Shaping a helical minibinder against a Cytophagales thioesterase

We start with a minibinder of 72 residues, folded into three helices and resting against a largely hydrophobic patch on a thioesterase from Cytophagales.

Here is the target: MNQYLRLLWVFFTARFRPACPVLGPCYTSMRVGLTDLDVLRHVNNGVYLSMGDVGRMDLLLRSGLWARLKRDMPFAVVAAETIQFGKSLNLFQRFRIETTVLGWDDRLFYLQQRFLRGEQAVATSVVALRFLRRTGGTVDPHEVLKTAGEPQHSPELPAWIADWSASMRELRQATEPQR

And here is the starting design: SEEEEEELRRLAREMGEFFYFILELALKDAPSVEEFRKFAEEALEFVRKHFGEELFEVARRTLERFERENLN

Co-folded model of the target and the binder:
């Protein structure tokens, strides 16, 4: 629940901040608060992932995608994330989340999120997302773009994304019962 | 003017819709109805503090409707 007030903030202030392209980049400014810290007074690693939700919603709002998708497919769900940590964020530090859509395949959207202090990325994440219908069920990314009135052909994904997607599939198959 | 009043009504409707969406997410995430209600009160005060009485009234009415539709 700690991110929902940040979501309200980005929604109500979106009209006063520049529009962004559909694929980004979208820059979302934040300051580290007390509820973001762990017992060691560093931003909890899991909280970075939750802060990413705010940046992704900000992109949807400022790109116009939210207005076009909210009726039919309002929920984006994280299927997988990877994150690389560099430097820590400390209490009251200001930072920005840079959100960029890398592309999509037949099942997932892939977004990069960089946590920036000035021009330095202190953490970098790639998130695999799917959209859900209001009634439930996953929506093909091509249908999401069609509904939004956007080109359905994905930008070329970085090669390592295909490797990551294959590895995730392999992991799931290795954990499923055989026979 | 009539155009300005129409635009204000449209903005209020859009804000109510987003607040309803946030309440949907919060209800799914909440460990109990009591925790959801604590959040909802906090969210109303947040709107009043930062965005003023008009948007607070929109949020308050939206919460009343949300509770009728989802909590009884």
């Amino acid at each position: 629940m700690n991110q929902y007030l940040r979501l309200l903030w980005v929604f109500f202030t979106a009209r006063f901040r520049p529009a962004c392209p559909v694929l980004g980049p979208c820059y979302t400014s934040m300051r580290v608060g007390l509820t973001d810290l762990d017992v060691l007074r560093h931003v909890n690693n899991g909280v970075y992932l939750s802060m990413g939700d705010v940046g992704r919603m900000d992109l949807l709002l400022r790109s116009g995608l939210w207005a076009r998708l909210k009726r039919d497919m309002p929920f984006a769900v994280v299927a997988a994330e990877t994150i690389q940590f560099g430097k820590s964020l400390n209490l009251f530090q200001r930072f920005r989340i840079e959100t960029t859509v890398l592309g999509w395949d037949d099942r997932l959207f892939y977004l990069q999120q960089r946590f920036l202090r000035g021009e330095q990325a202190v953490a970098t994440s790639v998130v695999a997302l799917r959209f859900l219908r209001r009634t439930g069920g996953t929506v093909d990314p091509h249908e999401v773009l069609k509904t939004a009135g956007e080109p359905q052909h994905s930008p070329e994904l970085p090669a390592w994304i295909a490797d990551w997607s294959a590895s995730m599939r392999e992991l799931r198959q290795a954990t499923e019962p055989q026979r | 003017s009539e155009e300005e009043e129409e635009e204000l009504r449209r903005l209020a409707r859009e804000m109510g819709e987003f607040f309803y969406f946030i309440l949907e997410l919060a209800l799914k995430d909440a460990p109990s109805v009591e925790e959801f209600r604590k959040f909802a009160e906090e969210a109303l005060e947040f709107v009043r503090k930062h965005f003023g009485e008009e948007l607070f009234e929109v949020a308050r009415r939206t919460l009343e409707r949300f509770e009728r539709e989802n909590l009884n």

However plausible they look, the structures and binding effects that follow are all computed, not measured.

The binder's first helix lays M15, F18, F19, F21, I22 and L25 across the target's N-terminal helix and the neighboring M57, W66, P74 and F75. Around them, binder E17 and E24 form salt bridges with target K70 and R134, and binder D29 hydrogen bonds to target Y4. The second helix brings F39, F46, H50 and F51 alongside target residues from M1 to F12, while the third reaches target F12 through L55. This design is the current lead as we begin.

1. In the E14K variant, predicted recognition of the target is much poorer than in the current lead. This first-helix position only grazes target F11 with either side chain. Elsewhere, binder F18 gains target L7, but binder M15, F21 and L25 lose target F11, P74 and F75, respectively. Reversing the charge near target K70 may be unfavorable, although the direct contacts don't explain so large a drop. We keep E14.

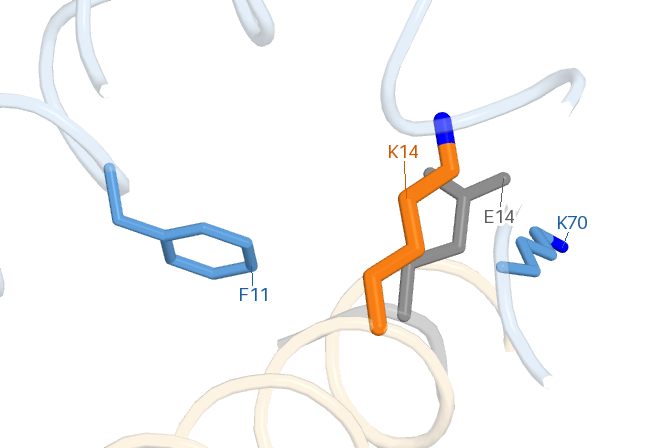
E14K beside target F11 and K70, with the old side chain in gray, the new one in orange and target residues in blue. The close-ups each come from a single predicted structure, whose polar contacts are dashed; only those that persist from model to model count as bonds in the text.

2. The I22V/E35A/E41Q/H50N variant, modelled with the target, seems to bind about as well as the current lead. On the first helix, V22 keeps target L8 and trades L7 for Y4. On the second, A35 gives up a faint touch on target M1, position 41 stays out of contact, and N50 meets target W9 as histidine does. Small effects could be cancelling here, and nothing is carried forward.

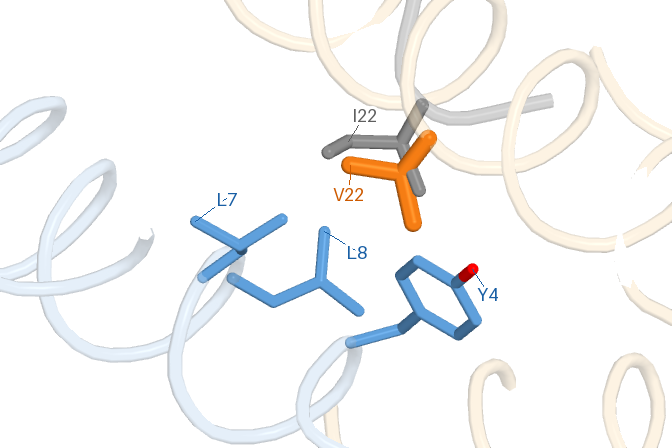
The I22V substitution, with target Y4, L7 and L8.

3. Next comes I22L, and predicted binding is diminished. Leucine still lies against target L7 and L8, and binder L11 picks up target F12, but binder A26 loses target Y4 and binder F39 loses target L5. Leucine branches farther from the backbone than isoleucine, so its shape may change how the helices settle. Isoleucine stays.

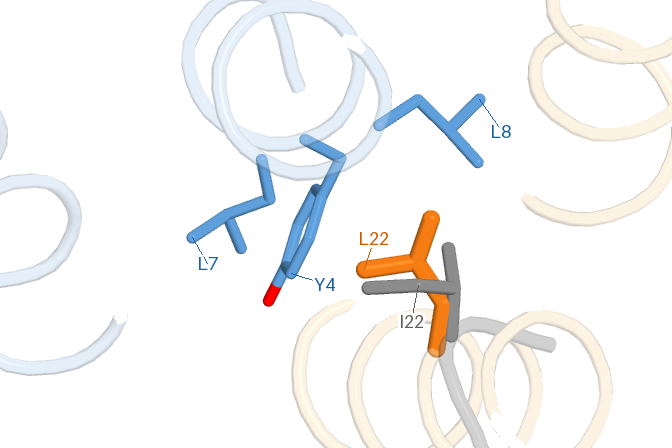
I22L alongside target Y4, L7 and L8.

4. With L25W, the binder's modelled hold on the target loosens. Leucine, on the first helix, spans target Y4 and F75. Tryptophan hydrogen bonds to Y4 and reaches target L7 and D53, but leaves F75. The new bond apparently doesn't repay the cost of fitting a bulky ring here, so we keep leucine.

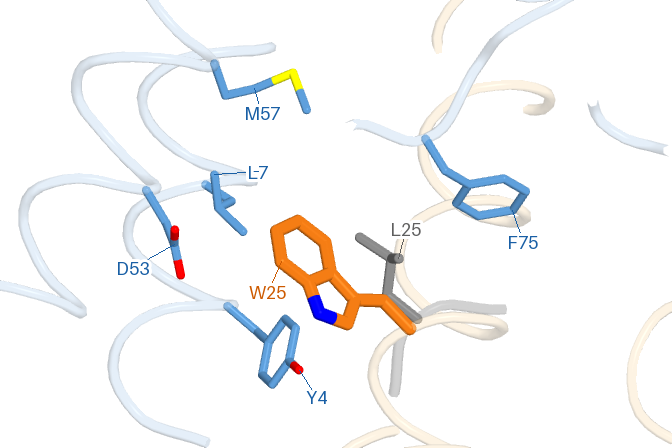
L25W among target Y4, L7, D53, M57 and F75.

5. Introduce E14F/F39G/A43F/V47L and what you get is a steep decline in predicted binding. In the current lead, E14 brushes target F11, F39 covers target M1, Y4 and L5, A43 skims target L5 and L8, and V47 meets target F12. The variant can't be placed reliably, so we have no new contacts to read. Glycine may destabilize the second helix, or F43 may crowd the interface, but we can't single out either. All four are dropped.

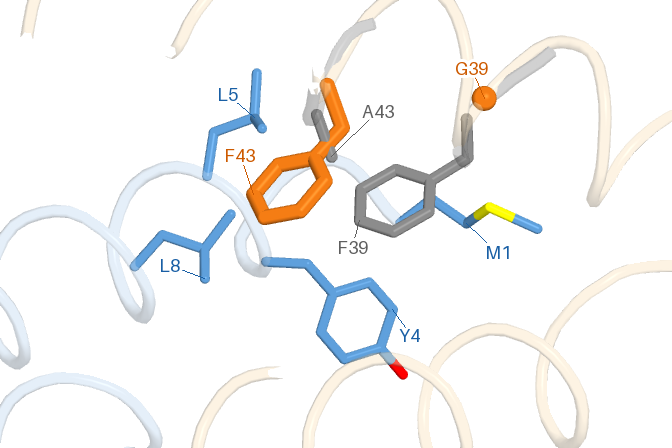
F39G and A43F, with the variant laid onto the earlier design's pose beside target M1, Y4, L5 and L8.

6. F18L in the binder is predicted to weaken binding severely. This first-helix phenylalanine sits among target L8, F11, M57 and W66, bridging separate helices of the target. With leucine, no dependable binding arrangement emerges. Being hydrophobic is probably not enough at a site that suits the reach and flat face of a ring. F18 stays.

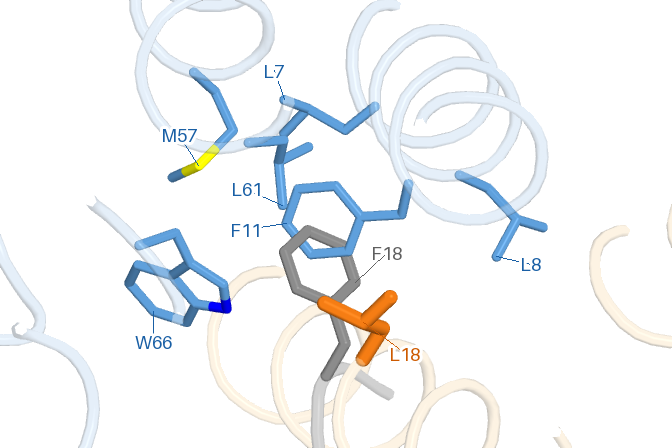
F18L with target L7, L8, F11, M57, L61 and W66.

7. In the A26G/D29L/F46Y/F51W variant, computed recognition is far poorer than in the current lead. Beforehand, A26 and D29 both touch target Y4, F46 lies on target L5, L8 and W9, and F51 meets target W9 and F12. Afterward, the binder's placement is uncertain. Leucine can't make aspartate's side-chain hydrogen bond, and the enlarged aromatics may not fit, but these explanations can't be separated. We set the design aside.

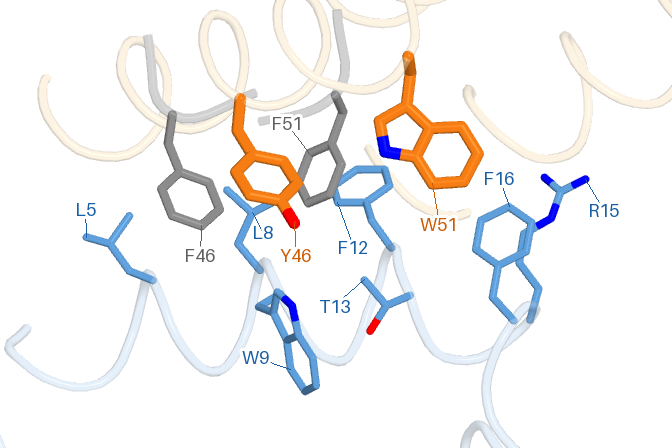
F46Y and F51W with target L5, L8, W9, F12, T13, R15 and F16.

8. The M15F variant, modelled in complex with the target, is seemingly a stronger binder. Methionine, on the first helix, touches target F11 and F12. Phenylalanine keeps only F11, while binder F51 gains target L8. The benefit may come from a snugger local fit or a small shift in seating, though the contacts don't settle that. This becomes the current lead.

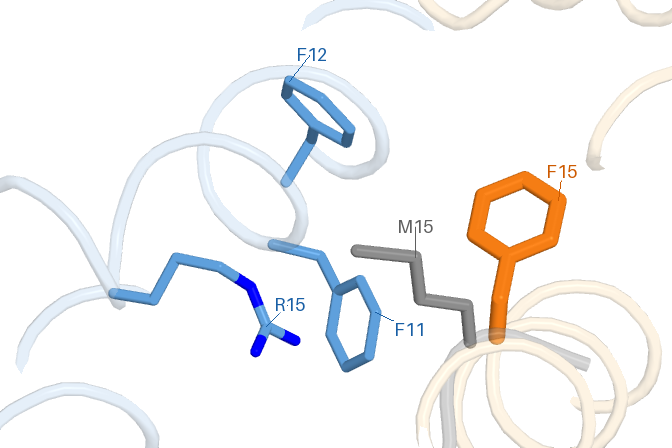
M15F next to target F11, F12 and R15.

9. Now take I22V on its own, and predicted binding is enhanced. Valine, one carbon smaller, keeps target L8 and releases L7, and binder E24 comes against target F75. Perhaps less bulk lets the first helix settle more comfortably. The same substitution brings no net gain in design 2, but there it has companions and lacks F15. The current lead now carries M15F/I22V.

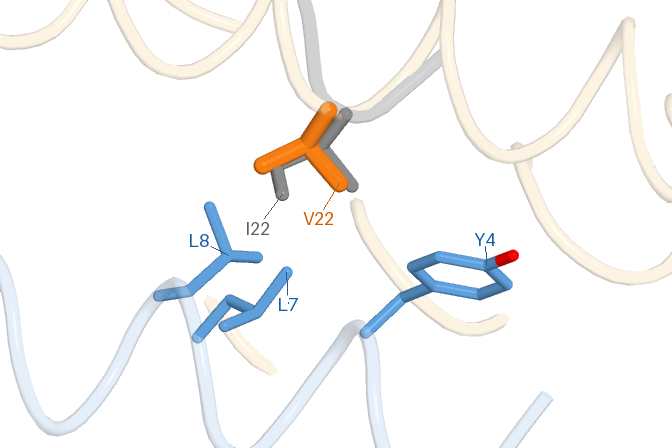
I22V facing target Y4, L7 and L8.

10. With H50N, the predicted hold on the target is essentially unchanged. Histidine and asparagine both rest against target W9 from the second helix, and nothing shifts elsewhere. That suggests the contact doesn't depend on histidine's ring. We stay with H50.

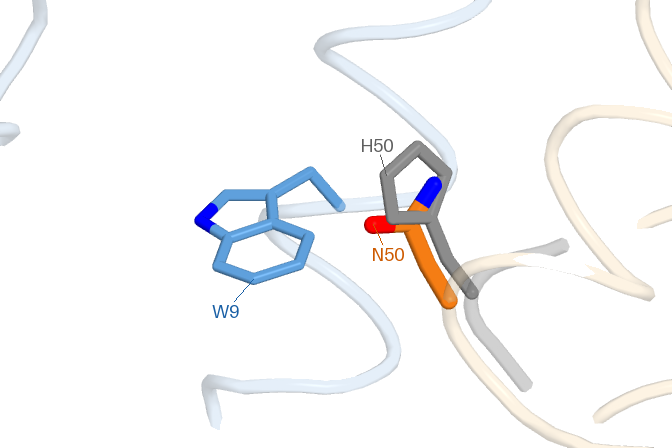
H50N beside target W9.

11. Introduce D29M and you get a sharp fall in expected binding. Aspartate both touches target Y4 and hydrogen bonds to it, whereas the methionine variant finds no convincing position on the target. Methionine is a poor replacement for a carboxylate as a hydrogen bond acceptor, so this polar link probably helps locate the first helix. D29 stays.

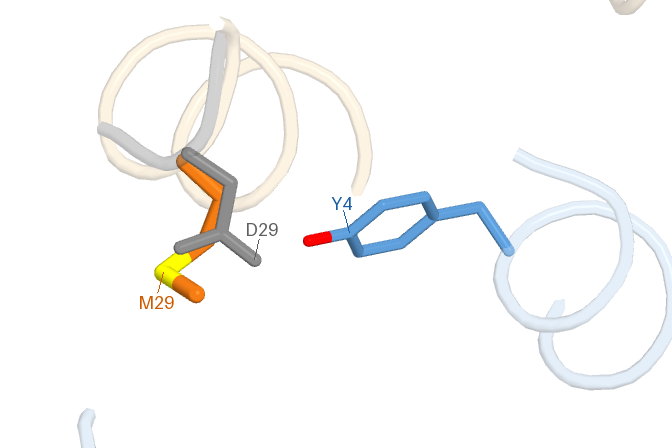
D29M beside target Y4.

12. F15Y/L25K/F51M/N70H in the binder greatly weakens computed binding. Y15 retains target F11, M51 retains target L8, W9 and F12, and position 70, on the third helix, remains away from the interface. K25 keeps target Y4 but exchanges F75 for L7. Binder V22 gains target Y4, while binder K28, F39 and F46 lose target F75, M1 and L8, respectively. A charge or hydroxyl among hydrophobic neighbors could be costly, but neither is tested alone. The current lead stands.

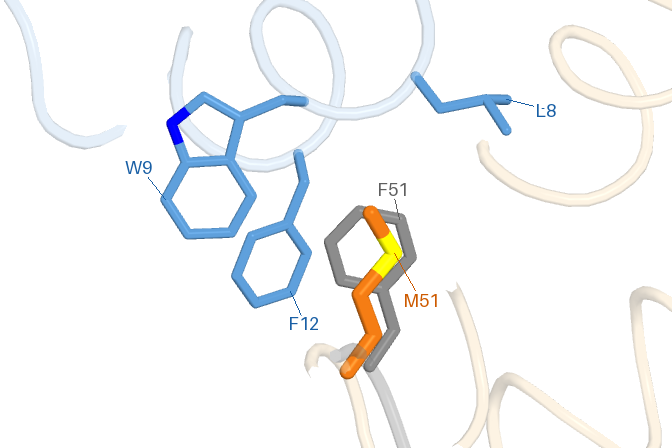
The F51M substitution, with target L8, W9 and F12.

13. In the F51V variant, predicted recognition is much poorer than in the current lead. Phenylalanine stretches from the second helix across target L8, W9 and F12, while valine reaches only F12. Binder H50 also loses target W9, and binder K28 loses target F75. Valine looks too short to fill this space, and we don't keep it.

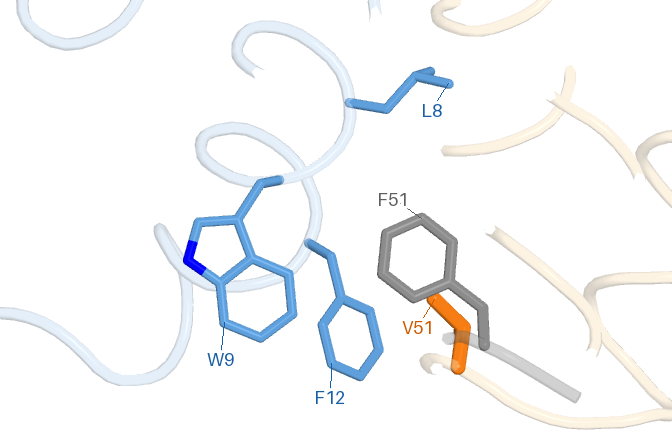
F51V with target L8, W9 and F12.

14. The L11F/K38A/F39I/F51M variant, modelled with the target, appears to bind more strongly. Binder L11 only brushes target R15, but phenylalanine at that first-helix position lies against target F11, F12 and R15. Position 38 has no lasting contact either way, I39 keeps target Y4 while giving up M1 and L5, and M51 preserves target L8, W9 and F12. Elsewhere, binder E42 gains a hydrogen bond to target N2, binder V22 gains target Y4, and binder F46 trades target L8 for M1. Binder L25 and H50 lose target Y4 and W9, respectively. The new ring's wider coverage is an appealing explanation, but the credit belongs to the set. All four enter the current lead.

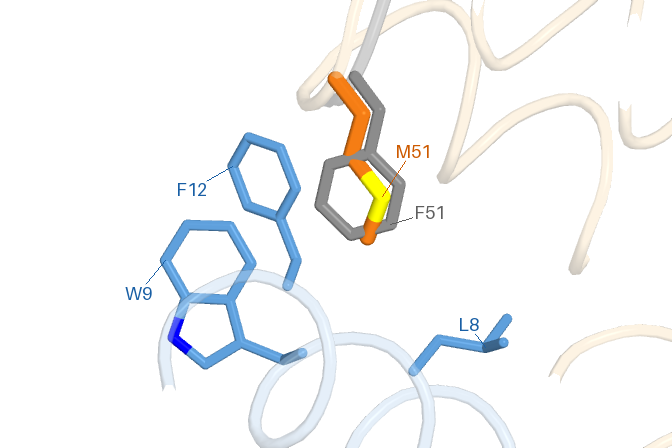
The F51M substitution among target L8, W9 and F12.

15. Next comes F21V, and predicted binding is diminished. The first-helix ring touches target M57, W66, P74 and F75, of which valine retains only F75. Binder V22 loses target L8, the bond from binder E42 to target N2 goes, and binder F46 moves from target M1 back to L8. Valine probably leaves this hydrophobic pocket underfilled. We keep F21.

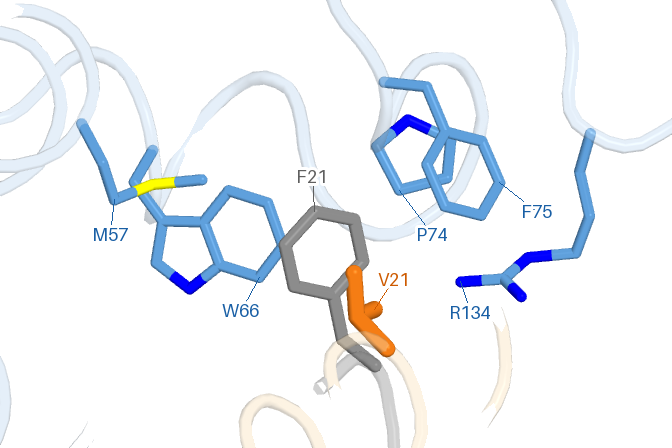
F21V with target M57, W66, P74, F75 and R134.

16. With V22F, the modelled hold on the target loosens. Phenylalanine meets target Y4 and L8 just as valine does, so the extra bulk finds no new partner. Binder F46 gains target L8, while binder M51 loses target W9. Together with the leucine result, this suggests a tight site that suits a compact side chain branched near the backbone. V22 stays.

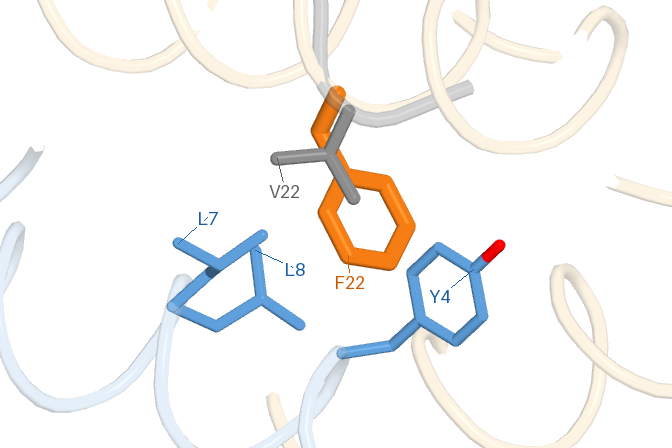
V22F alongside target Y4, L7 and L8.

17. Introduce F46L and the result is a large decline in predicted binding. From the second helix, phenylalanine spans target M1, L5 and W9, whereas leucine touches only L5. Binder E42 picks up target M1 but loses target L5 and its hydrogen bond to target N2. The ring's breadth seems to help seat this helix, so we retain it.

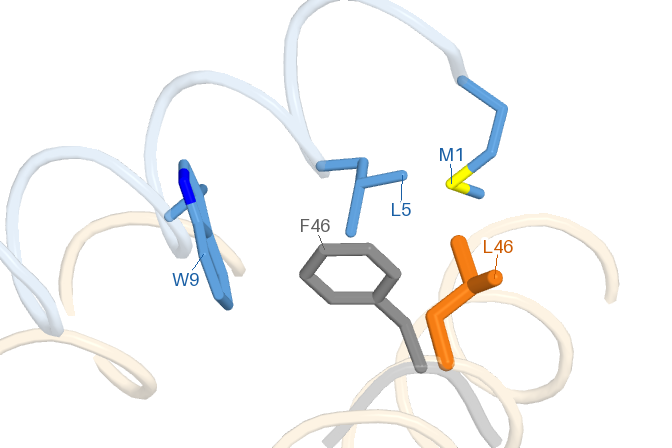
F46L with target M1, L5 and W9.

18. F15L in the binder leaves predicted binding about as it is. Both side chains lie against target F11. Around them, binder E14, F46 and H50 gain target F11, L8 and W9, while binder V22, M51 and L55 lose target L8, W9 and F12, each in that order. So the earlier gain over methionine need not reflect aromatic stacking, since leucine serves comparably in this background. The current lead keeps F15.

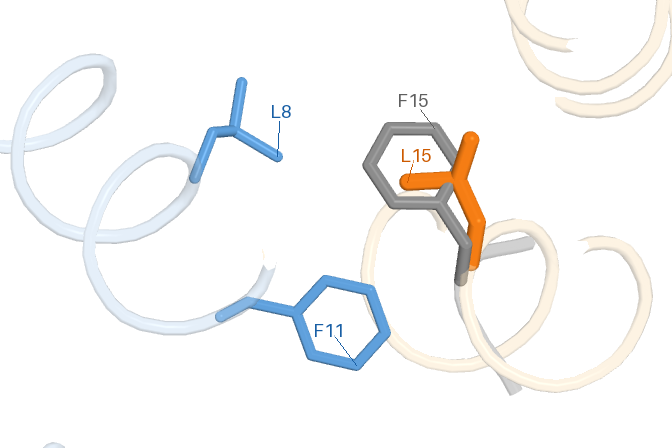
F15L next to target L8 and F11.

The best overall is design 14, which carries L11F/M15F/I22V/K38A/F39I/F51M. It is predicted to bind far better than the starting design, and its interface is modelled with confidence.

Here is its sequence: SEEEEEELRRFAREFGEFFYFVLELALKDAPSVEEFRAIAEEALEFVRKHMGEELFEVARRTLERFERENLN

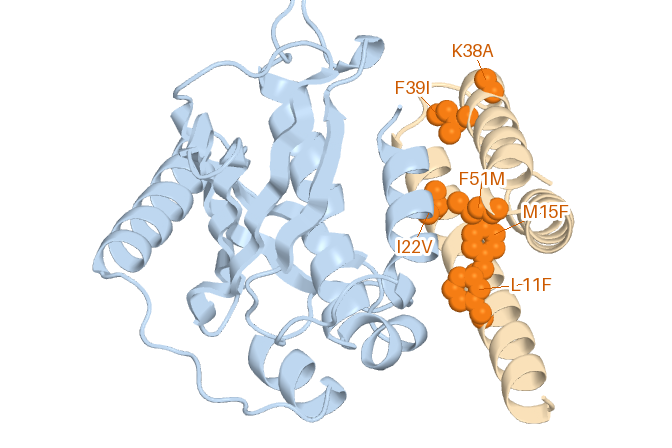
The whole final complex, with the target in pale blue, the binder in pale orange and the side chains that differ from the start as orange spheres.

So what does this target want from a binder? The predictions favor broad hydrophobic coverage built on phenylalanines at binder positions 18, 21 and 46. F18 connects the target's N-terminal helix with its M57, L61 and W66, F21 extends to target P74 and F75, and F46 covers target M1, L5 and W9. Binder position 51 needs the reach of phenylalanine or methionine, position 22 does best with valine, and position 15 accepts phenylalanine or leucine. Phenylalanine at binder position 11 extends the interface, though its support comes only from a combined change.

Around that core, the predictions favor keeping binder D29 for its hydrogen bond to target Y4, L25 beside target F75, and glutamate over lysine at position 14. The salt bridges from binder E17 and E24 persist, but neither is tested directly. The changes to avoid, as modelled, are shrinking the core rings, putting valine at 51, placing leucine or phenylalanine at 22, enlarging 25 to tryptophan, and giving up the aspartate at 29 for a hydrophobic side chain.